Client: Which surface of the target, suppressor of cytokine signaling 2, does this nanobody cover?

Consultant: Mainly one face of a helix and the loops around it. Structures and outcomes alike are computed, each effect coming from a comparison of predicted interfaces rather than a measurement.

Client: Here is the target: MTLRCLESSGNGADRTRSQWGTAGSAEEPSPEAARLAKALRELSQTGWYWGSMTVNEAKEKLKEAPEGTFLIRDSSHSDYLLTISVKTSAGPTNLRIEHQDGKFRLDSIICVKSKLKQFDSVVHLIDYYVQMCKDKRTGPEAPRNGTVHLYLTKPLYTSAPSLQHLCRLTINKCTGTIWGLPLPTRLKDYLEEYKFQV

And the starting nanobody: EVQLVESGGGVVQPGGSLRLSCVASRIPYRLIMMAWYRQTPGNQRDWLATIVRFGFTAYADSVKGRFTVSRDNAKNTVYLQMNSLRPEDTALYYCRDEILGYWGQGTLVTVSS

Here is the predicted structure of the unmutated complex.
Amino acid sequence: MTLRCLESSGNGADRTRSQWGTAGSAEEPSPEAARLAKALRELSQTGWYWGSMTVNEAKEKLKEAPEGTFLIRDSSHSDYLLTISVKTSAGPTNLRIEHQDGKFRLDSIICVKSKLKQFDSVVHLIDYYVQMCKDKRTGPEAPRNGTVHLYLTKPLYTSAPSLQHLCRLTINKCTGTIWGLPLPTRLKDYLEEYKFQV
Amino acid sequence: EVQLVESGGGVVQPGGSLRLSCVASRIPYRLIMMAWYRQTPGNQRDWLATIVRFGFTAYADSVKGRFTVSRDNAKNTVYLQMNSLRPEDTALYYCRDEILGYWGQGTLVTVSS
């Protein structure tokens, strides 16, 4: 077997060694699979992805939380992967996240499907809506600006984030460009891994 | 802390079939995104297939139509069904958790007469 493997791996040229062990190109995931993997890795870095938490556990965790407190968890519905659980003025509620054709968006079961924004990343989706809520909170009735009354403010962490991650969040809030910062390349690489403010 | 254990490897003749299993334990999340890779001596690991909890799958061109990935969420297990095996499929086969980056130890598949 070993001799036959060498001959086969070496393009079938008996015991010649010139073809055996030549570095071949590695086959890599499709672009769609790679984008999805990146999005889900970002989710794992958030500190507010709670995994297999049940609907009732999410309700209990948010029961005494301030309005706008949110977390991401596995959906209890088999057709969806992820759900936002959020504390509203009427108590905890849940919004499913749709993933279709490589994009994430809020569930649009409502008959009137408007131009819901689509995202390559679920963390980007959450960050977008958190920032949108901040930008409109000073206006009258900002939560009623035609959105599904989504009000997201701060995540509920599973455990305290690292100091390094907290610093990264602060940097992301202060600047949109990393490569102009006077930092070692290793730290710039770390910052490139997570470019969200939440 | 996360453990991935592959099994089902062995020796098979060309044209034959094998089914590999990857059982996960100690995972703080459900198995959201899992993948199969293989490695031949002197080469980098090649991606073969990906499966996501909600049914998304993707395959490398080299195995489309011959390999099928599937999962059993109740058992925290991912499978790779390999049909029409060729000598070129001889390799060490790994599963990987694409979220946390953990690898199994691999299971050897040998296709030879």
């Amino acid at each position: 077997m070993t001799l036959r493997c060498l001959e086969s791996s070496g393009n079938g040229a008996d015991r010649t060694r010139s073809q055996w062990g030549t570095a071949g190109s590695a086959e890599e995931p499709s672009p769609e699979a790679a984008r999805l993997a990146k999005a889900l890795r970002e989710l794992s870095q958030t500190g507010w992805y709670w995994g297999s938490m049940t609907v009732n556990e999410a309700k209990e965790k948010l029961k005494e939380a301030p309005e706008g407190t949110f977390l991401i968890r596995d959906s209890s519905h088999s057709d969806y992967l992820l759900t936002i659980s959020v504390k509203t003025s009427a108590g905890p509620t849940n919004l499913r996240i749709e993933h279709q054709d490589g994009k994430f968006r809020l569930d649009s079961i409502i008959c009137v499907k408007s131009k819901l924004k689509q995202f390559d990343s679920v963390v980007h989706l959450i960050d977008y809506y958190v920032q949108m809520c901040k930008d409109k909170r000073t206006g009258p009735e900002a939560p009623r600006n035609g959105t599904v009354h989504l009000y997201l403010t701060k995540p509920l962490y599973t455990s305290a984030p690292s100091l390094q991650h907290l610093c990264r969040l602060t940097i992301n809030k202060c600047t949109g460009t990393i490569w102009g910062l006077p930092l070692p390349t290793r730290l710039k690489d770390y910052l490139e891994e997570y470019k969200f403010q939440v | 802390e996360v453990q991935l254990v592959e099994s089902g490897g062995g020796v098979v003749q060309p044209g034959g079939s094998l089914r590999l299993s990857c059982v996960a334990s100690r995972i703080p999340y459900r198995l959201i995104m899992m993948a199969w890779y293989r490695q031949t001596p002197g080469n980098q690991r090649d991606w073969l297939a990906t499966i996501v909890r909600f049914g998304f799958t993707a395959y490398a061109d080299s195995v489309k139509g011959r390999f099928t990935v599937s999962r059993d969420n109740a058992k925290n297990t991912v499978y790779l069904q390999m049909n029409s095996l060729r000598p070129e499929d001889t390799a060490l086969y790994y599963c990987r958790d694409e979220i946390l980056g953990y690898w199994g130890q691999g299971t050897l598949v040998t296709v030879s007469s």

Numbering is sequential along each chain, with no antibody scheme. Tell me plainly whether A58M helps or harms binding.

Consultant: Binder A58, in CDR2, grazes target S30 and A33. Neither, really, in the prediction. Methionine reaches target L36, but the pose shifts and framework bonds to target E27 disappear, perhaps cancelling the gain. The start remains the working design.

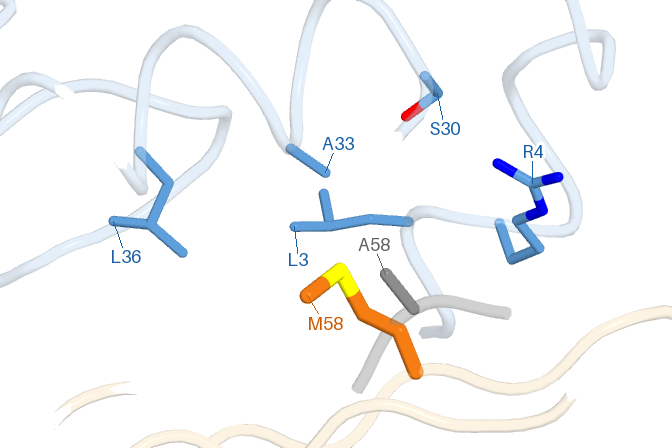
A58M near target S30, A33 and L36, with the old side chain gray, the new orange and target residues blue. Throughout, dashed lines are the polar contacts of just the one model drawn; the text counts only contacts that most of the models share.

Client: What would you expect from F56I with E98Y?

Consultant: Binder F56 rests on target E32, A33 and L36, while E98 in CDR3 makes a backbone hydrogen bond with target R41. Expect far weaker binding. No reliable pose emerges, so neither substitution can be singled out, and both are dropped.

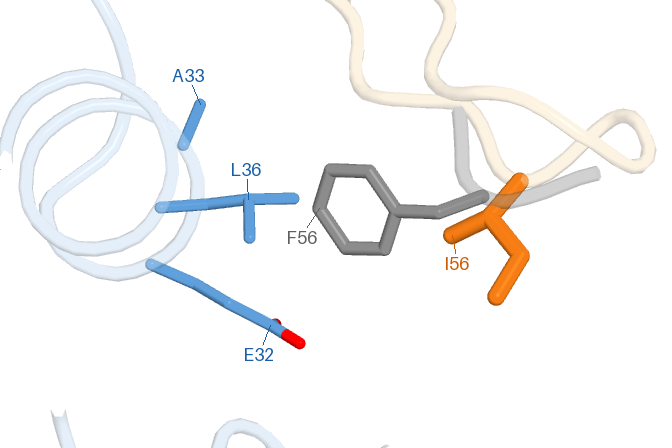
F56I overlaid on the earlier pose, beside target E32, A33 and L36.

Client: Is G55K deleterious?

Consultant: Binder G55, in CDR2, has no stable contact. No; the substitution is predicted to be advantageous, and it is kept. Lysine meets target S78, and in a shifted pose binder R53 hydrogen-bonds to the backbone of target S75, Y80 and L81. Those bonds probably outweigh some lost hydrophobic packing.

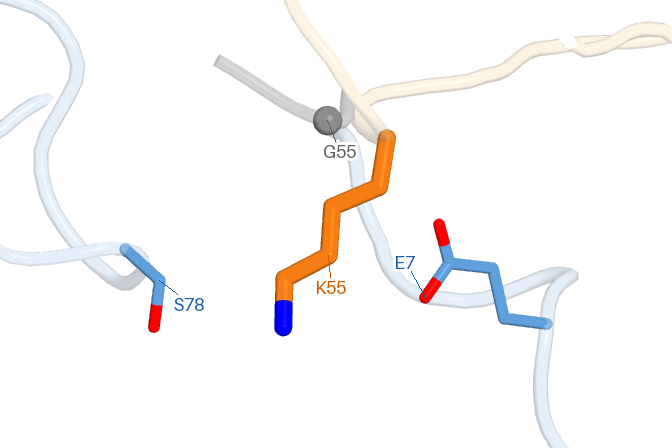
G55K with target E7 and S78.

Client: What's the verdict on Y29W with T57V?

Consultant: Binder Y29 has no consistent partner, and T57 brushes target L3 and E7. Neutral, with predicted binding about unchanged. Tryptophan reaches target S52, valine finds nothing lasting, and the shifted pose trades other contacts. Neither is kept.

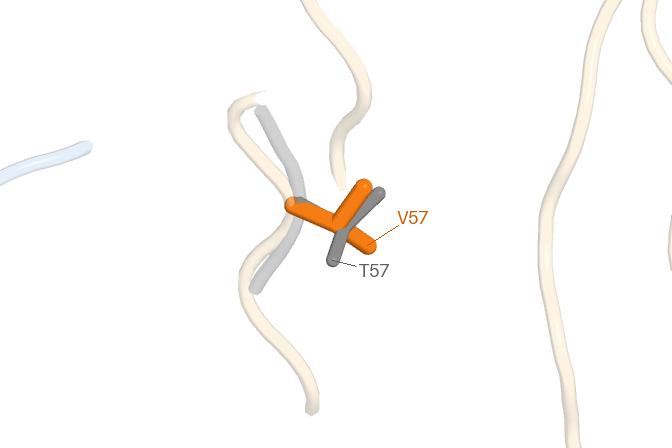
T57V, with no target residue close enough to draw.

Client: Do R30S and G101Q help or harm?

Consultant: Binder R30, in CDR1, skims target G51 and S52; G101, in CDR3, has no regular contact. They help, by prediction, and both join the working design. The pose shifts, serine hydrogen-bonds to target D74, and glutamine lies against target R41. Either could explain the gain, which comes despite binder R96 nearing the similarly charged R41.

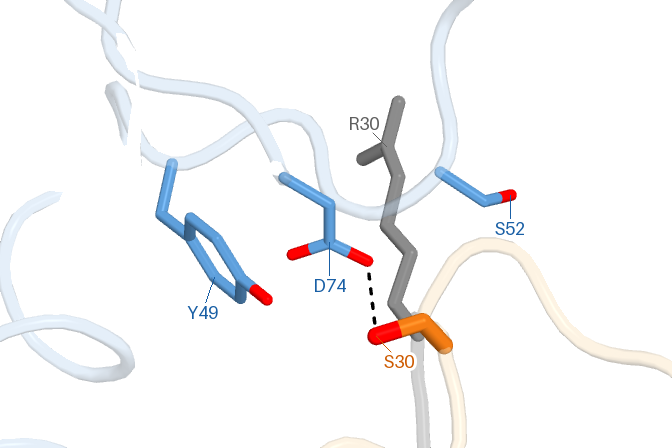
R30S with target Y49, S52 and D74.

Client: What would S30I with F54W do?

Consultant: Binder S30 has that bond to target D74, and F54 leans on target S78. Expect weaker binding, likely. The pose moves and neither larger side chain holds a contact. Isoleucine cannot replace the hydroxyl's bond, though tryptophan may share the blame.

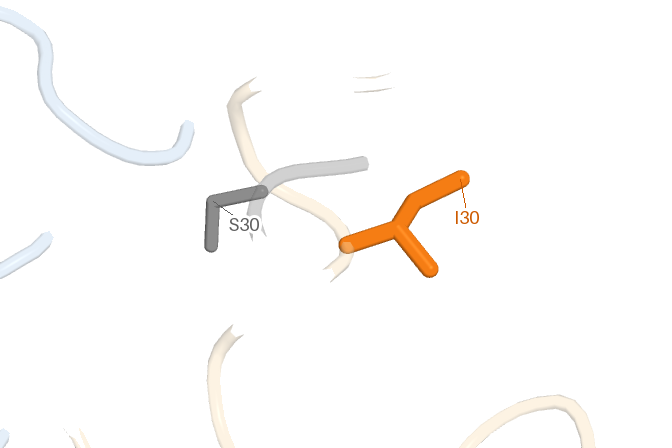
S30I, with no target residue within drawing range.

Client: Is S30A alone deleterious?

Consultant: It removes just the binder hydroxyl facing target D74. Yes, it is predicted to be deleterious. Alanine keeps no steady contact, and a new bond from binder Q101 to target R41 fails to compensate. The hydroxyl seems to matter, and serine stays.

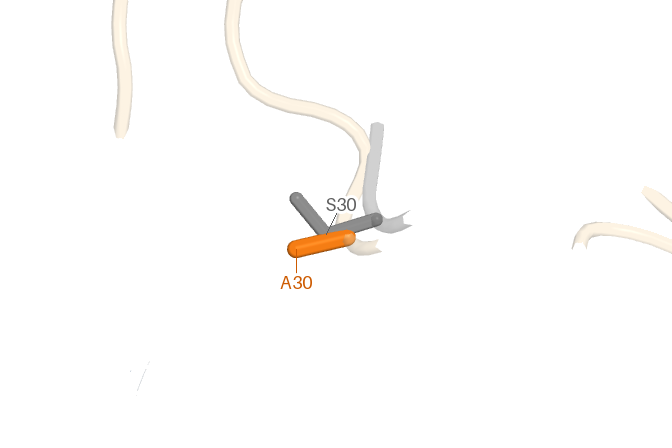
S30A, with no target residue near enough to show.

Client: Your verdict on R53K?

Consultant: Binder R53, in CDR2, bonds to the backbone of target S75 and Y80 and lies against L81. Neutral in the model, so it is not adopted. Lysine preserves those contacts and adds target S78. Either long, positive side chain can apparently donate to the loop's carbonyls.

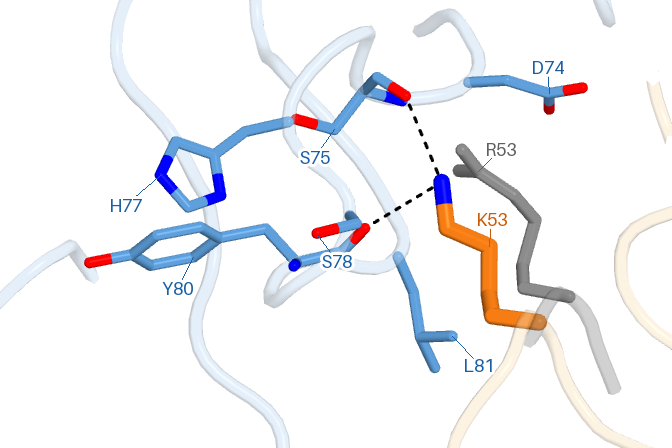
R53K with target S75, S78, Y80 and L81.

Client: Does R53K together with L100Y help or harm?

Consultant: Binder R53 holds that same loop, while L100 in CDR3 has no settled partner. The pair is predicted to help, and both are carried forward. Tyrosine packs against target S44, lysine adds a backbone bond to target H77, and binder Y29 engages target S52 and T158. Since R53K alone is neutral, tyrosine probably drives the gain, possibly with lysine's help.

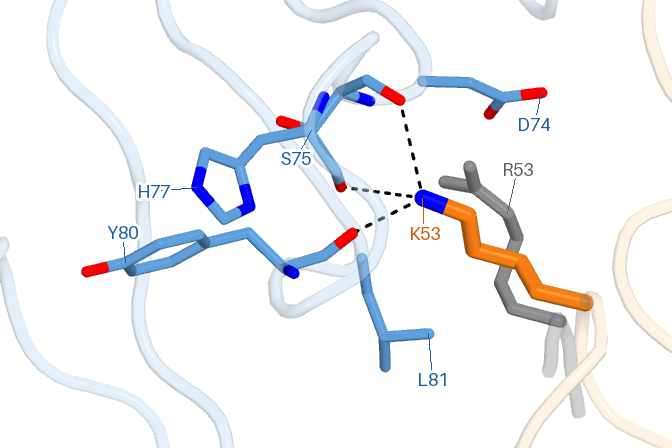
R53K with target S75, H77, Y80 and L81.

Client: What should I expect from F56H with E98W?

Consultant: Binder F56 now only brushes target E32 and A33; E98 has a salt bridge and backbone bond with target R41. Expect weaker binding. In a shifted pose, histidine meets target L81 and tryptophan lies around target W20, P29 and A33. Losing the salt bridge and binder S30's bond to target D74 plausibly costs more than this packing returns.

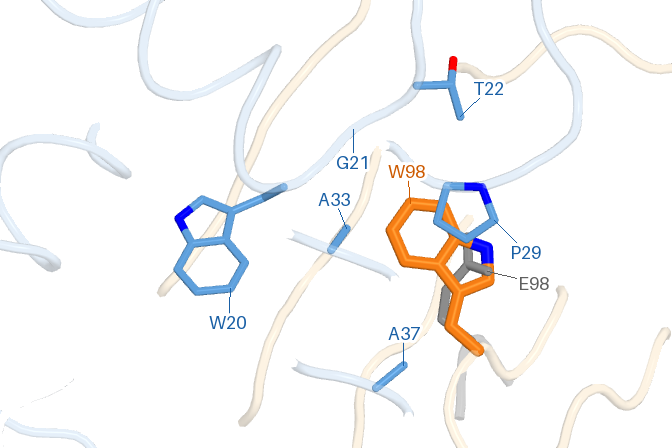
E98W with target W20, G21, T22, P29 and A33.

Client: Is F56I with I99W deleterious?

Consultant: Binder F56 lightly touches the helix, and I99 sits on target L40. Yes, severely so in the prediction, with no dependable pose. Tryptophan may be too bulky, but F56I features in both trials that lose the pose, and is never isolated.

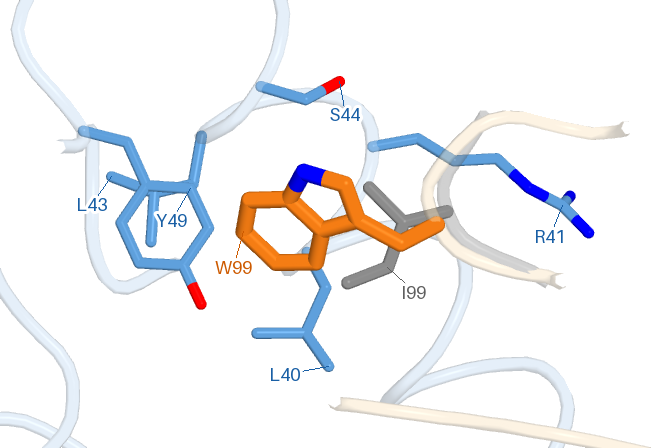
I99W overlaid on the earlier pose, near target L40, R41 and S44.

Client: What's the verdict on Y29T?

Consultant: Binder Y29 packs against target W50 and T158, and hydrogen-bonds to T158 and, through its backbone, S52. Unfavourable, with weaker predicted binding. Threonine keeps the S52 bonds and adds another, but reaches neither W50 nor T158, suggesting that the ring's reach is useful.

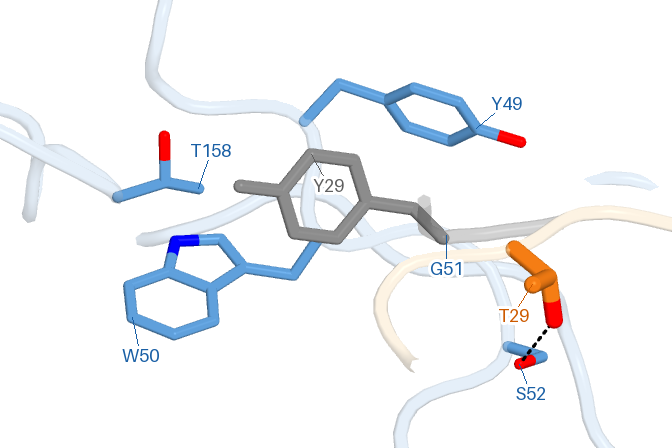
Y29T with target W50, S52 and T158.

Client: Tell me whether S30P helps or harms.

Consultant: Binder S30 now bonds to target Y49 and D74 and nestles against Y49 and G51. It harms predicted binding. Proline retains only the Y49 packing, and neighbouring binder Y29 loses contacts. Proline lacks a hydrogen-bond donor and may also distort CDR1.

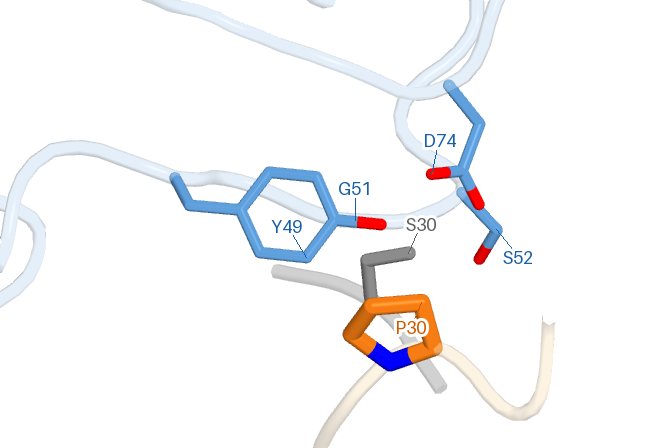
S30P with target Y49, G51 and D74.

Client: What would you expect from F54G?

Consultant: Binder F54 no longer has a persistent contact. Expect roughly unchanged binding. Glycine just grazes target S78, and small gains and losses elsewhere seem to balance. The ring looks dispensable, but the working design retains it.

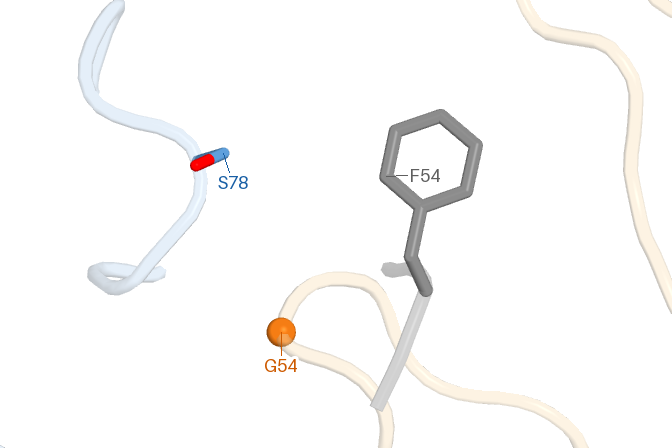
F54G beside target S78.

Client: Is I99V deleterious?

Consultant: Binder I99 rests on target L40. No, it is predicted to be neutral. Valine still reaches L40, so a slightly smaller branched side chain seems sufficient. Isoleucine stays.

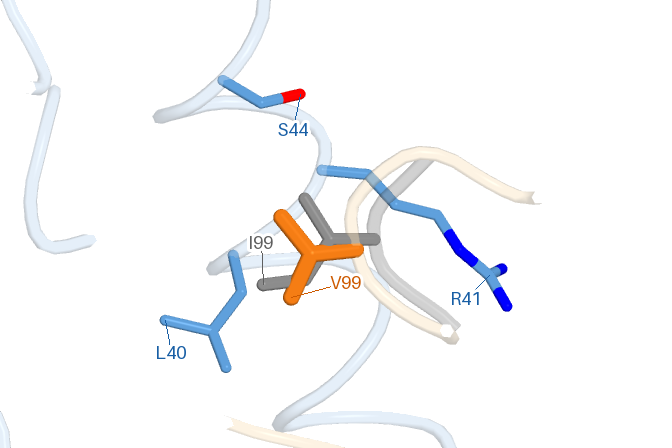
I99V with target L40, R41 and S44.

Client: And the verdict on Y29L with S30V?

Consultant: Binder Y29 contacts target W50, S52 and T158, while S30 bonds to target Y49 and D74. Unfavourable, with binding modelled as weaker. Leucine hardly reaches S52, and valine merely packs against Y49. Both give up hydrogen bonds, so either may contribute.

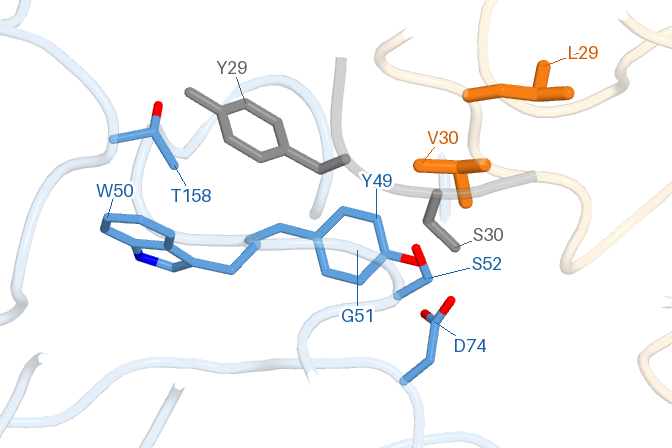
Y29L and S30V with target Y49, W50, S52, D74 and T158.

Client: Do T50Y and Y100P help or harm?

Consultant: Binder T50 has no firm contact, and Y100 lies on target S44. They harm predicted binding greatly. The new tyrosine bonds to target E32 and packs against A33 and L36, but proline holds nothing and the pose shifts. Added bulk may displace the binder, or proline may bend CDR3.

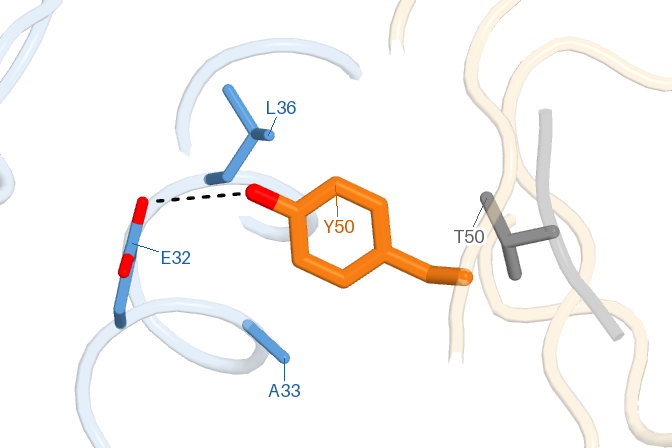
T50Y with target E32, A33 and L36.

Client: What would you expect from I32L?

Consultant: Binder I32, in CDR1, loosely touches target L40, Y49, D74, L81 and L82. Expect stronger binding, probably, so it is kept. Leucine settles against L40, D74 and L81; branching farther from the backbone seems to fit this largely hydrophobic hollow better. Binder Y100 also gains target Y49, while Y29 releases target T158, which therefore looks optional.

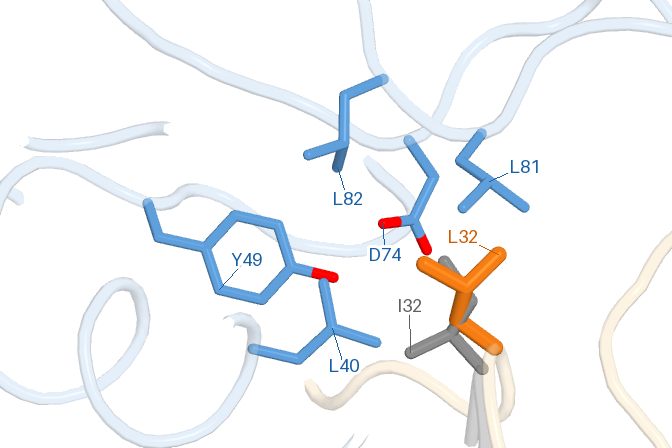
I32L with target L40, Y49, D74, L81 and L82.

Client: Which design is best overall?

Consultant: This one, carrying R30S, I32L, R53K, G55K, L100Y and G101Q. It has a confidently modelled interface and is predicted to bind far better than the start: EVQLVESGGGVVQPGGSLRLSCVASRIPYSLLMMAWYRQTPGNQRDWLATIVKFKFTAYADSVKGRFTVSRDNAKNTVYLQMNSLRPEDTALYYCRDEIYQYWGQGTLVTVSS

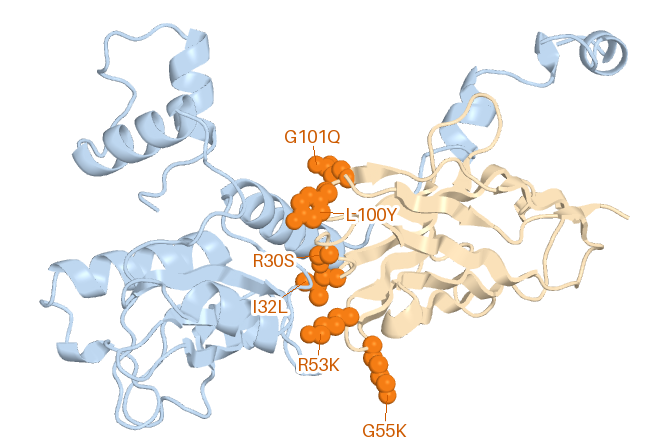
The final complex, target pale blue and binder pale orange, with changed side chains as orange spheres.

Client: So what does this target want from a binder?

Consultant: The predictions favor aliphatic side chains over target A33, L36, A37, L40 and L81, supplied by binder L32, M33, V52 and isoleucine or valine at 99. Around that core, they favor serine at binder 30 for target Y49 and D74, lysine or arginine at 53 for the target's S75 to Y80 backbone, and lysine over glycine at 55. An aromatic ring suits binder 29, and probably 100. Binder E98 and Q101 meet target R41, while framework D46, W47 and S62 hold target E27.

They disfavor nonpolar replacements at binder 30 and threonine at 29. Bulky aromatics at 50, 98 or 99, proline at 100 and replacing F56 also warrant caution, although each appears only in paired substitutions.